Side-chain edits in a nanobody designed against a Cupriavidus head decoration protein

The site on this head decoration protein from Cupriavidus posed a problem of mixed chemistry. A helical stretch rich in alanine and glycine offered shallow, largely nonpolar surface, yet it also carried positively charged lysines and was flanked by loops with polar groups. A binder had to cover the former while accommodating the latter. All structures and binding effects described here were inferred by computation, and none was observed experimentally.

The target sequence, possibly a single domain of the protein, was: MQILQEGNHTAEFLLSEGPGQISREQGVLAPTAAALPSGQVLAKNADGKFEPFEEADVATQPAEAVLYGAVPASAVDQPISYIARLAEVAQARLTGYTIAAKAGLASKNIIVR

The starting design, a 122-residue nanobody (VHH), was: QVQLQESGGGLVQAGGSLRLSCAVSGSISRILVVDWYRQAPGKQRELVASLDGDGNPDYADSVKGRFTITRDNAKNTVYLQMNSLKPEDTAVYYCHAVVLLPSDELEGSNYWGQGTQVTVSS

A model of the two together, with the target as the first chain:
């Protein structure tokens, strides 16, 4: 029997966040060739748009956010909701996380557990 | 301003050891994380070791058990002890830190060193 793995449910990565909406922001995701799940680690490009975090780019585009709601693949910019600060997140439920993402997330008070 | 200066690189035979140092200077409120990265010619920069402000280390799988990251708070200096070196460890090693500045204790600022060459001969 094949076990089918669903993508992450919204906010499964999120262990805690600040009161009200202090931890969440709205932003723009640059075009992506693939859908991105809730819990995708994000960095910001030179135009101020989000992209999936890539360790190879850490010197200029450190990790700084975690995608809140999953989004589809898109050939154009699309709006996103993301965790911007003051949150605890479960490492095991993040997508695209490497140890290199920890410092950038910590700089935003996003604590990886 | 904040500066990171690496030292301790050089040429060493396989199986040997080196100790890299990263001195952090300038006015800072707190160090959130200090990392060592490396980049070999034609390869992507990769994290080697990380030490958070509470002293918890993390290591890349390729160096676990061979490398140790430590910090001397009195000297504001971070070390990477590299043992059992292999030719594939040959790279430029970079120190990276995320710090809180006295002017902005809400968000961290990123700083990189200039790099120090490590060459491991077979």
């Amino acid at each position: 029997m094949q076990i089918l793995q669903e993508g992450n449910h919204t906010a499964e990565f999120l262990l805690s966040e600040g009161p009200g909406q202090i931890s969440r922001e709205q932003g723009v995701l640059a075009p992506t060739a693939a859908a991105l799940p809730s819990g995708q680690v994000l960095a910001k490009n030179a135009d101020g748009k989000f992209e999936p975090f890539e360790e190879a780019d850490v010197a200029t585009q450190p990790a700084e956010a975690v995608l809140y709601g999953a989004v589809p693949a898109s050939a154009v910019d699309q709006p996103i909701s993301y965790i911007a600060r003051l949150a605890e997140v479960a490492q095991a439920r993040l997508t695209g996380y490497t140890i290199a993402a920890k410092a950038g997330l910590a700089s935003k008070n996003i604590i990886v557990r | 301003q904040v500066q990171l200066q690496e030292s301790g690189g050089g040429l060493v035979q396989a199986g040997g050891s080196l100790r890299l140092s990263c001195a952090v200077s300038g006015s800072i409120s707190r160090i959130l994380v200090v990392d060592w990265y490396r980049q070999a010619p034609g390869k992507q920069r990769e994290l080697v070791a990380s030490l958070d402000g509470d002293g918890n280390p993390d290591y890349a799988d390729s160096v676990k058990g061979r490398f140790t990251i430590t910090r001397d708070n009195a000297k504001n200096t971070v070390y990477l002890q590299m043992n059992s070196l292999k030719p594939e460890d040959t790279a430029v090693y970079y120190c990276h830190a995320v710090v809180l500045l006295p002017s902005d204790e809400l968000e961290g600022s990123n700083y990189w060193g200039q790099g120090t060459q490590v060459t491991v001969s077979s």

Numbering ran sequentially along each chain and followed no antibody scheme. In the starting model, the binder's three complementarity-determining regions (CDRs) met the target helix, while framework residues also reached an adjacent loop. Every edit was made in the binder, and each mutant was built on and compared with the current lead, initially the starting design.

The first mutant combined p.Leu106Asn and p.Glu107Leu in CDR3. Leu106 had made a backbone hydrogen bond to target Asn109, and Glu107 a salt bridge with target Lys108. The modelled interaction became much weaker, and no reliable binding pose emerged. Leucine cannot pair with a lysine's charge, so loss of the salt bridge was a plausible cause, although the two edits were not separated.

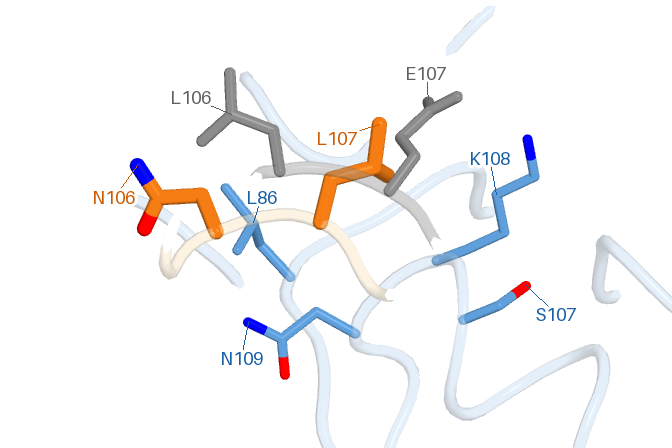
Edits p.Leu106Asn and p.Glu107Leu near target Leu86, Ser107, Lys108 and Asn109, with old side chains gray, new ones orange and target residues blue, as in all close-ups. Here and below, any dashes link polar atoms that lie close in one sampled model; the text goes by what most predictions agree on, which may be fewer bonds.

In CDR1, p.Asp35Ile replaced a residue that had only grazed target Ala103. The modelled interface deteriorated sharply, leaving the binder without a dependable placement. So marginal a contact did not explain the loss; a branched, nonpolar side chain may have disturbed the binder's own local structure.

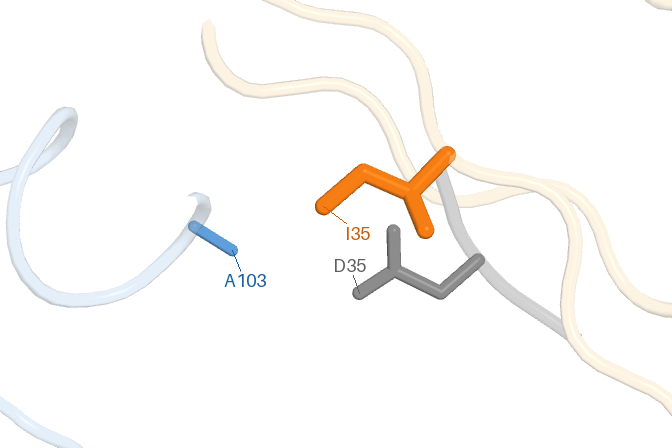
Edit p.Asp35Ile beside target Ala103.

The next mutant carried p.Val33Met in CDR1 and p.Asp58Met in CDR2. Val33 had rested on target Ala103, while Asp58 had lain against target Ile99 and formed a salt bridge with target Lys102. A large weakening of the modelled interaction followed, and the complex could not be modelled with confidence. Either the lost charge or a flexible chain on the shallow helix surface could have been responsible.

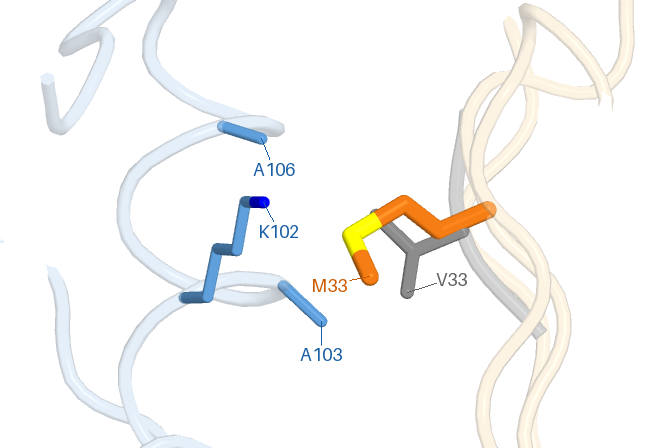
Edit p.Val33Met with target Lys102, Ala103 and Ala106.

With p.Leu106Gly, the side chain was removed from the CDR3 residue that hydrogen-bonded to target Asn109. The modelled interaction was essentially unchanged, and the current lead was kept. Gly106 retained the bond, and binder Asp52 gained packing against target Lys102. Because the bond used the backbone, the leucine side chain was probably dispensable.

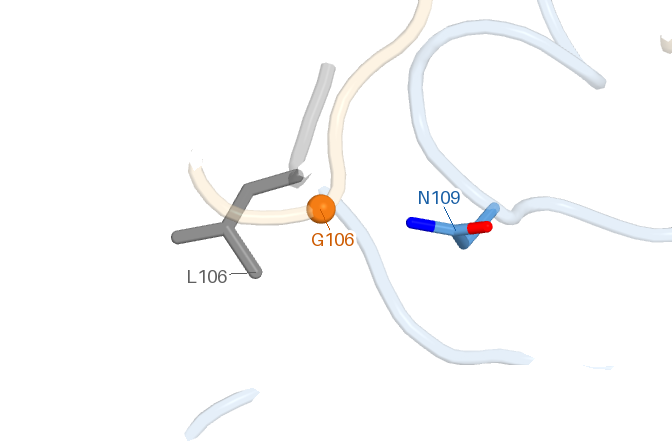
Edit p.Leu106Gly next to target Asn109.

Further along CDR3, p.Gly108His altered a residue whose backbone had hydrogen-bonded to the backbone of target Ser107. This mutant had a far weaker modelled interaction and no credible pose. Such a bond brings two main chains close together, and there may have been no room for a ring.

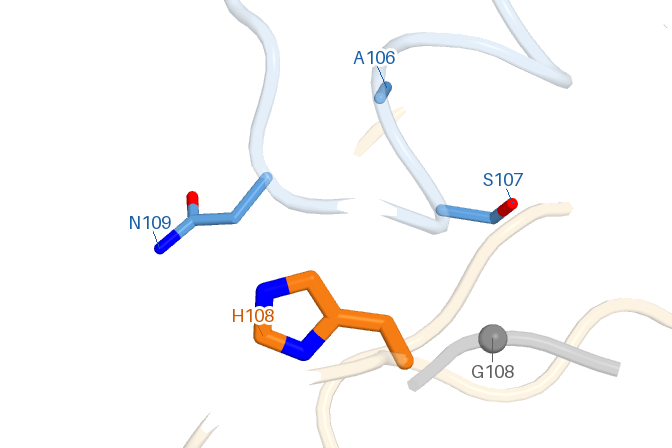
Edit p.Gly108His among target Ala106, Ser107 and Asn109.

The edit p.Val33Leu lengthened the CDR1 side chain that sat on target Ala103. The modelled interface deteriorated severely, and the binding arrangement became uncertain. Since both residues are nonpolar, leucine's shape, with its branch farther from the backbone, was the likelier difficulty.

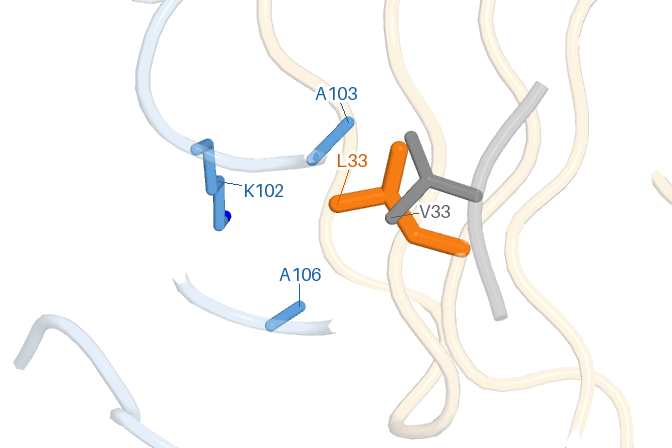
Edit p.Val33Leu facing target Lys102, Ala103 and Ala106.

In CDR2, p.Asp52Trp exchanged a salt-bridge partner of target Lys102 for a large aromatic residue. The modelled interaction was greatly weakened. No trustworthy pose remained, perhaps because the indole both removed a compensating charge and crowded the lysine.

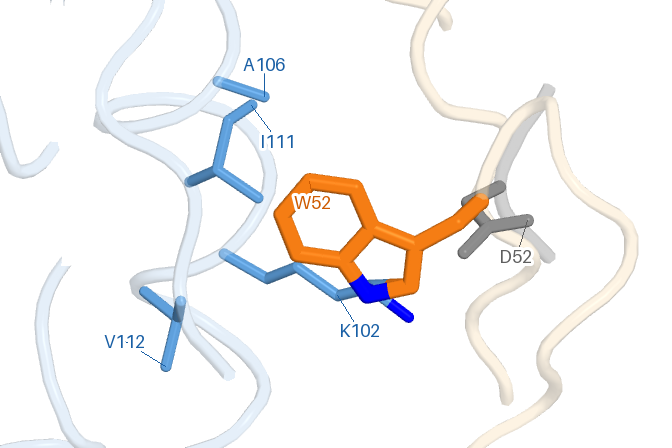
Edit p.Asp52Trp with target Lys102, Ala106, Ile111 and Val112.

Another mutant paired p.Leu32Thr in CDR1 with p.Tyr59Phe in CDR2. Leu32 had brushed target Ala106 and Ser107, and Tyr59 had lightly contacted target Ile99. The modelled interaction became weaker. Thr32 had no persistent contact with the target, whereas Phe59 still skimmed Ile99. Reduced nonpolar coverage at position 32 may have mattered, but neither edit was tested alone.

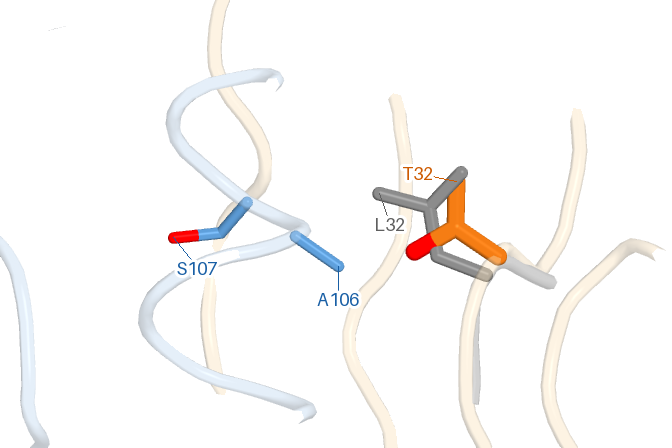
Edit p.Leu32Thr near target Ala106 and Ser107.

The edit p.Gly108Ser placed a small side chain on the CDR3 residue that paired its backbone with target Ser107. The modelled interface deteriorated heavily, and no convincing pose was found. Together with the histidine result, this suggested that the position needed glycine's lack of a side chain, or a backbone conformation that glycine readily adopts.

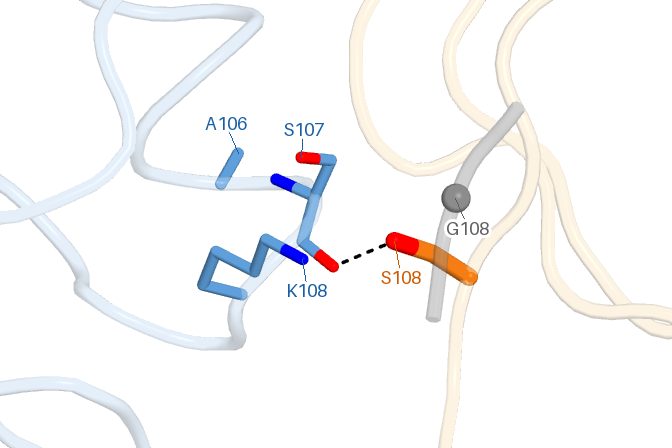
Edit p.Gly108Ser alongside target Ala106, Ser107 and Lys108.

An aromatic ring was introduced by p.Val33Phe, where valine had covered target Ala103. The modelled interaction got stronger, and this mutant became the current lead. Phe33 lay across target Lys102, Ala103 and Ala106. A flat, nonpolar ring probably suited the low surface formed by the alanines and the hydrocarbon part of the lysine. Given the leucine result, added bulk alone was an unlikely explanation.

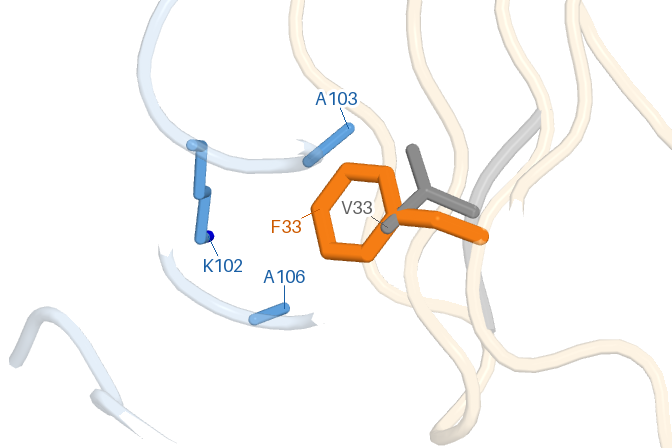
Edit p.Val33Phe against target Lys102, Ala103 and Ala106.

On that background, p.Phe33Leu was combined with p.Glu107Asp. Phe33 had spanned target Lys102, Ala103 and Ala106, and Glu107 had paired with target Lys108. The modelled interaction fell off steeply, with no well-defined pose. Leucine at position 33 had already been unfavorable alone and might have sufficed, although the shorter acid could have contributed.

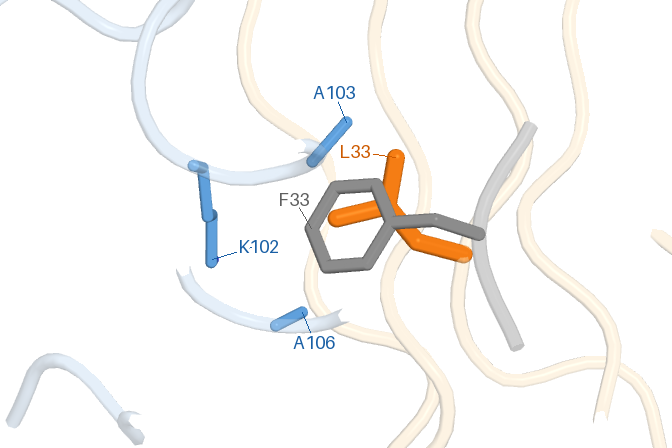
Edit p.Phe33Leu with target Lys102, Ala103 and Ala106.

In CDR3, p.Asn110Val replaced a residue in glancing contact with target Pro62. The result was a much poorer modelled interface. Val110 made no lasting contact with the target. That small change hardly accounted for the outcome, though a nonpolar residue branching close to the backbone may have suited the loop or its polar surroundings badly.

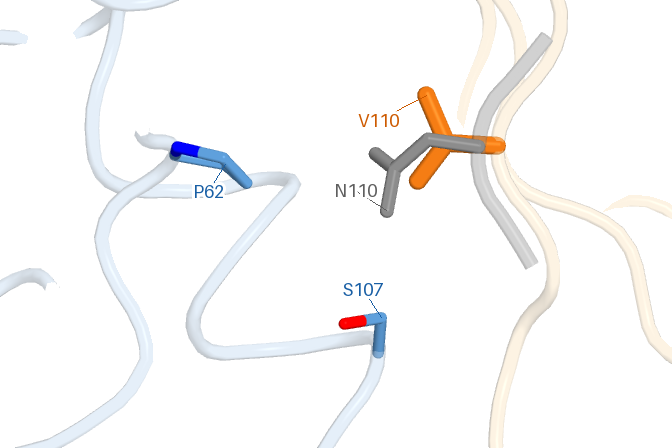
Edit p.Asn110Val near target Pro62 and Ser107.

The edit p.Tyr59Gln removed a CDR2 ring that had only just reached target Ile99. The modelled interaction held about steady, and the current lead stayed in place. Gln59 made the same faint contact, suggesting that this peripheral position did not require an aromatic residue.

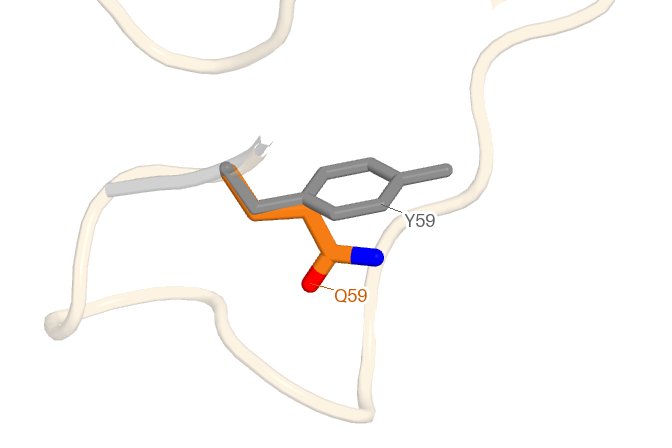
Edit p.Tyr59Gln, with no target residue close enough to be drawn.

Tyrosines were introduced together by p.Phe33Tyr and p.Asn110Tyr. Phe33 had covered target Lys102, Ala103 and Ala106, and Asn110 had grazed target Pro62. The modelled interface deteriorated greatly. Tyr33 kept Lys102 and Ala103 but lost Ala106, while Tyr110 lay against target Pro62, Gly104 and Ser107 and hydrogen-bonded to that serine. Any benefit of these new contacts may have been outweighed by a poorer fit at position 33, but the pairing left this unresolved.

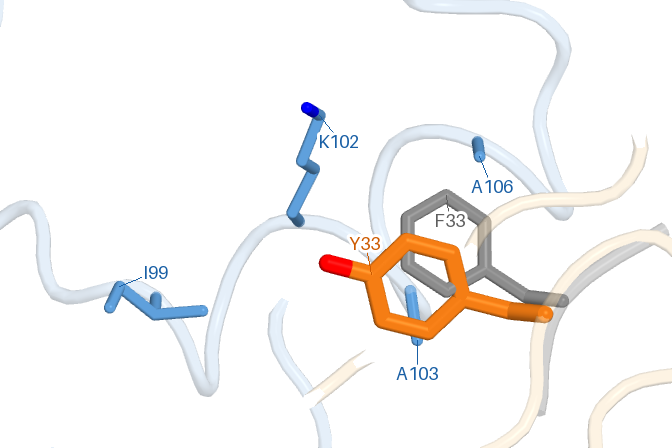
Edit p.Phe33Tyr with target Ile99, Lys102, Ala103 and Ala106.

The edit p.Gly108His was then made in the Phe33 background, again at the residue whose backbone bonded to target Ser107. The modelled interaction was far weaker, and the binder had no reliable placement. The added packing in CDR1 apparently did not relieve the need for glycine in CDR3.

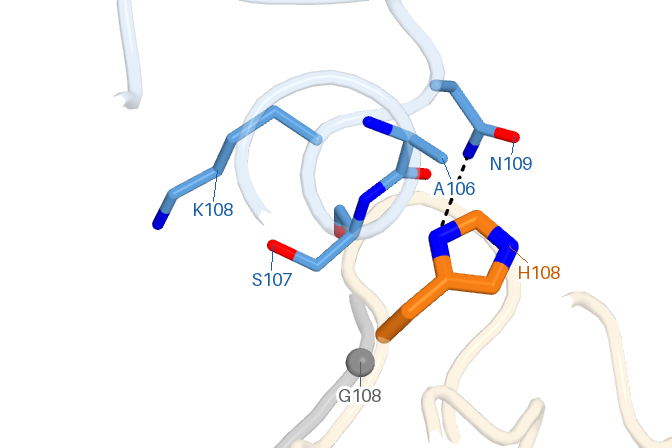
Edit p.Gly108His near target Ala106, Ser107, Lys108 and Asn109.

In CDR2, p.Asp58Glu lengthened an acidic side chain. In the current lead, Asp58 rested on target Ile99 but no longer showed its original salt bridge with target Lys102. The modelled interface improved, and the edit was carried forward with Phe33. Glu58 kept the Ile99 contact and formed the salt bridge to Lys102, presumably because the extra methylene brought its carboxylate within reach.

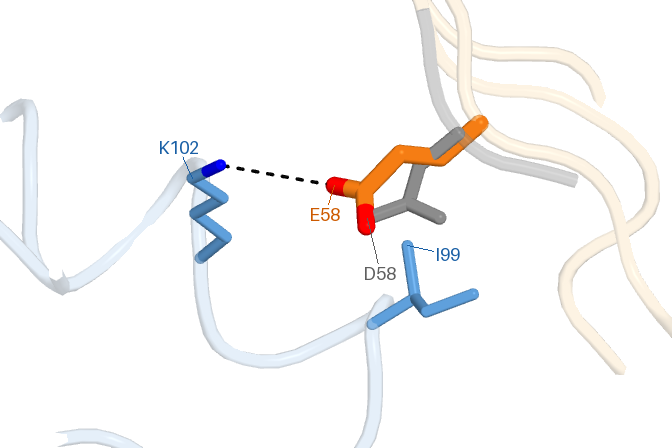
Edit p.Asp58Glu with target Ile99 and Lys102.

The opposite exchange, p.Glu107Asp, shortened the CDR3 partner of target Lys108. A weaker modelled interaction resulted. Asp107 still formed the salt bridge, so the contacts did not explain the difference; the shorter chain may have reached the lysine with less favorable geometry.

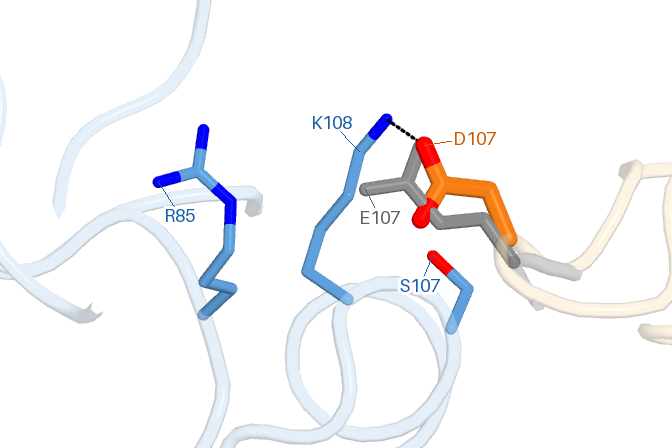
Edit p.Glu107Asp near target Arg85, Ser107 and Lys108.

Made alone, p.Phe33Tyr added a hydroxyl to the ring lying on target Lys102, Ala103 and Ala106. The modelled interaction weakened drastically. Tyr33 nevertheless touched the same residues, and binder Glu107 gained a salt bridge with target Arg85 and packing against target Lys108. The contacts thus gave no explanation, although placing a hydroxyl against a largely nonpolar patch could have been costly. This edit might also have accounted for the earlier double-tyrosine result.

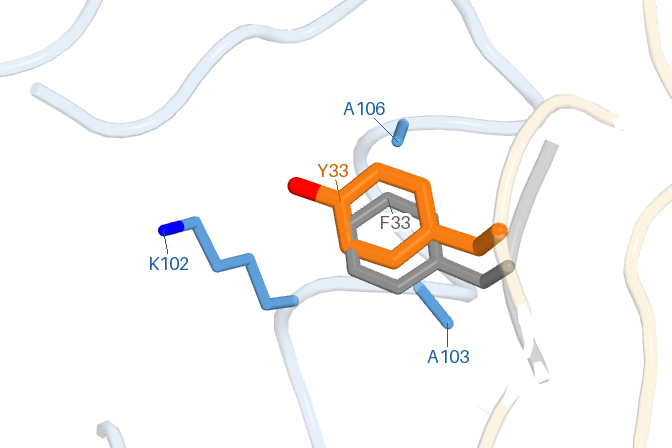
Edit p.Phe33Tyr over target Lys102, Ala103 and Ala106.

A further mutant combined p.Glu105Pro and p.Asn110His in CDR3. Glu105 had made no stable contact with the target, and Asn110 had only brushed target Pro62. The modelled interaction grew stronger, and the mutant became the current lead. His110 packed against Pro62 and hydrogen-bonded to target Ser107, as suited a ring bearing polar nitrogens. Pro105 stayed clear of the target but may have stiffened the loop, so neither edit could be credited alone.

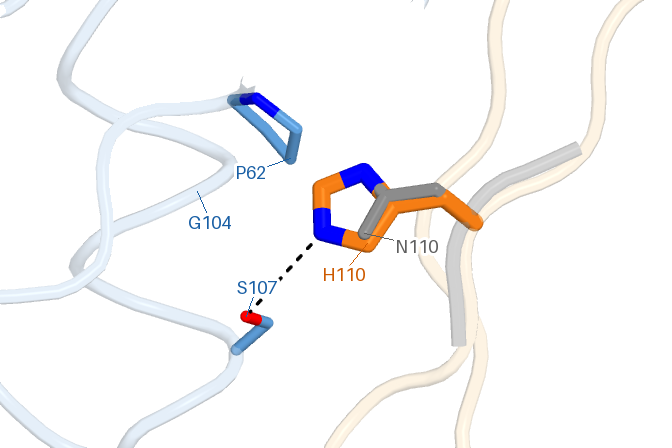
Edit p.Asn110His with target Pro62, Gly104 and Ser107.

That mutant was the best design overall, carrying p.Val33Phe, p.Asp58Glu, p.Glu105Pro and p.Asn110His. Its modelled interaction was far stronger than that of the starting design, and its interface was predicted with confidence.

Its sequence was: QVQLQESGGGLVQAGGSLRLSCAVSGSISRILFVDWYRQAPGKQRELVASLDGDGNPEYADSVKGRFTITRDNAKNTVYLQMNSLKPEDTAVYYCHAVVLLPSDPLEGSHYWGQGTQVTVSS

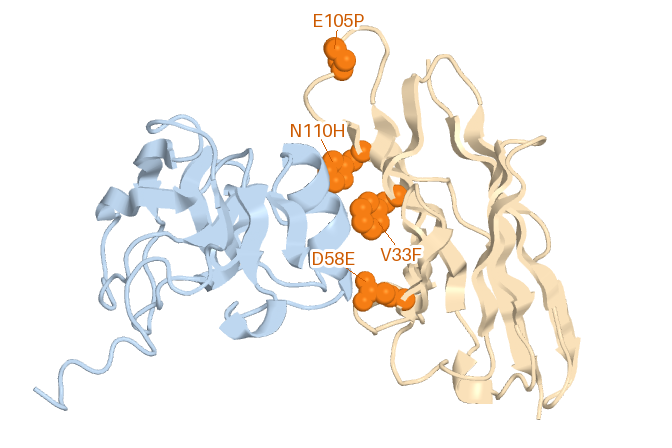
The whole final complex, with the target pale blue, the binder pale orange and side chains that differ from the start shown as orange spheres.

Taken together, the predictions favored a flat, nonpolar ring at binder position 33, covering target Lys102, Ala103 and Ala106, and glutamates at binder positions 58 and 107, reaching target Lys102 and Lys108. In CDR3, they favored glycine at 108 for backbone pairing with target Ser107 and, in combination with Pro105, histidine at 110 beside target Pro62 and Ser107. Binder position 106 contributed through its backbone and accepted glycine, while position 59 accepted glutamine. The rest of the interface was never edited: binder Tyr37, Gln44, Leu47 and Trp112 covered target Glu55, Ala56, Val58, Ala59, Ile99 and Ala100, and binder Val98 rested on target Ala103 and Ser107.

The predictions disfavored leucine or tyrosine at binder position 33, either side chain tried at 108, aspartate at 107, valine at 110, isoleucine at 35 and tryptophan at 52. On this evidence, the target was best matched by close nonpolar coverage of its alanines, acids long enough to meet its lysines, and an unobstructed backbone approach to its Ser107.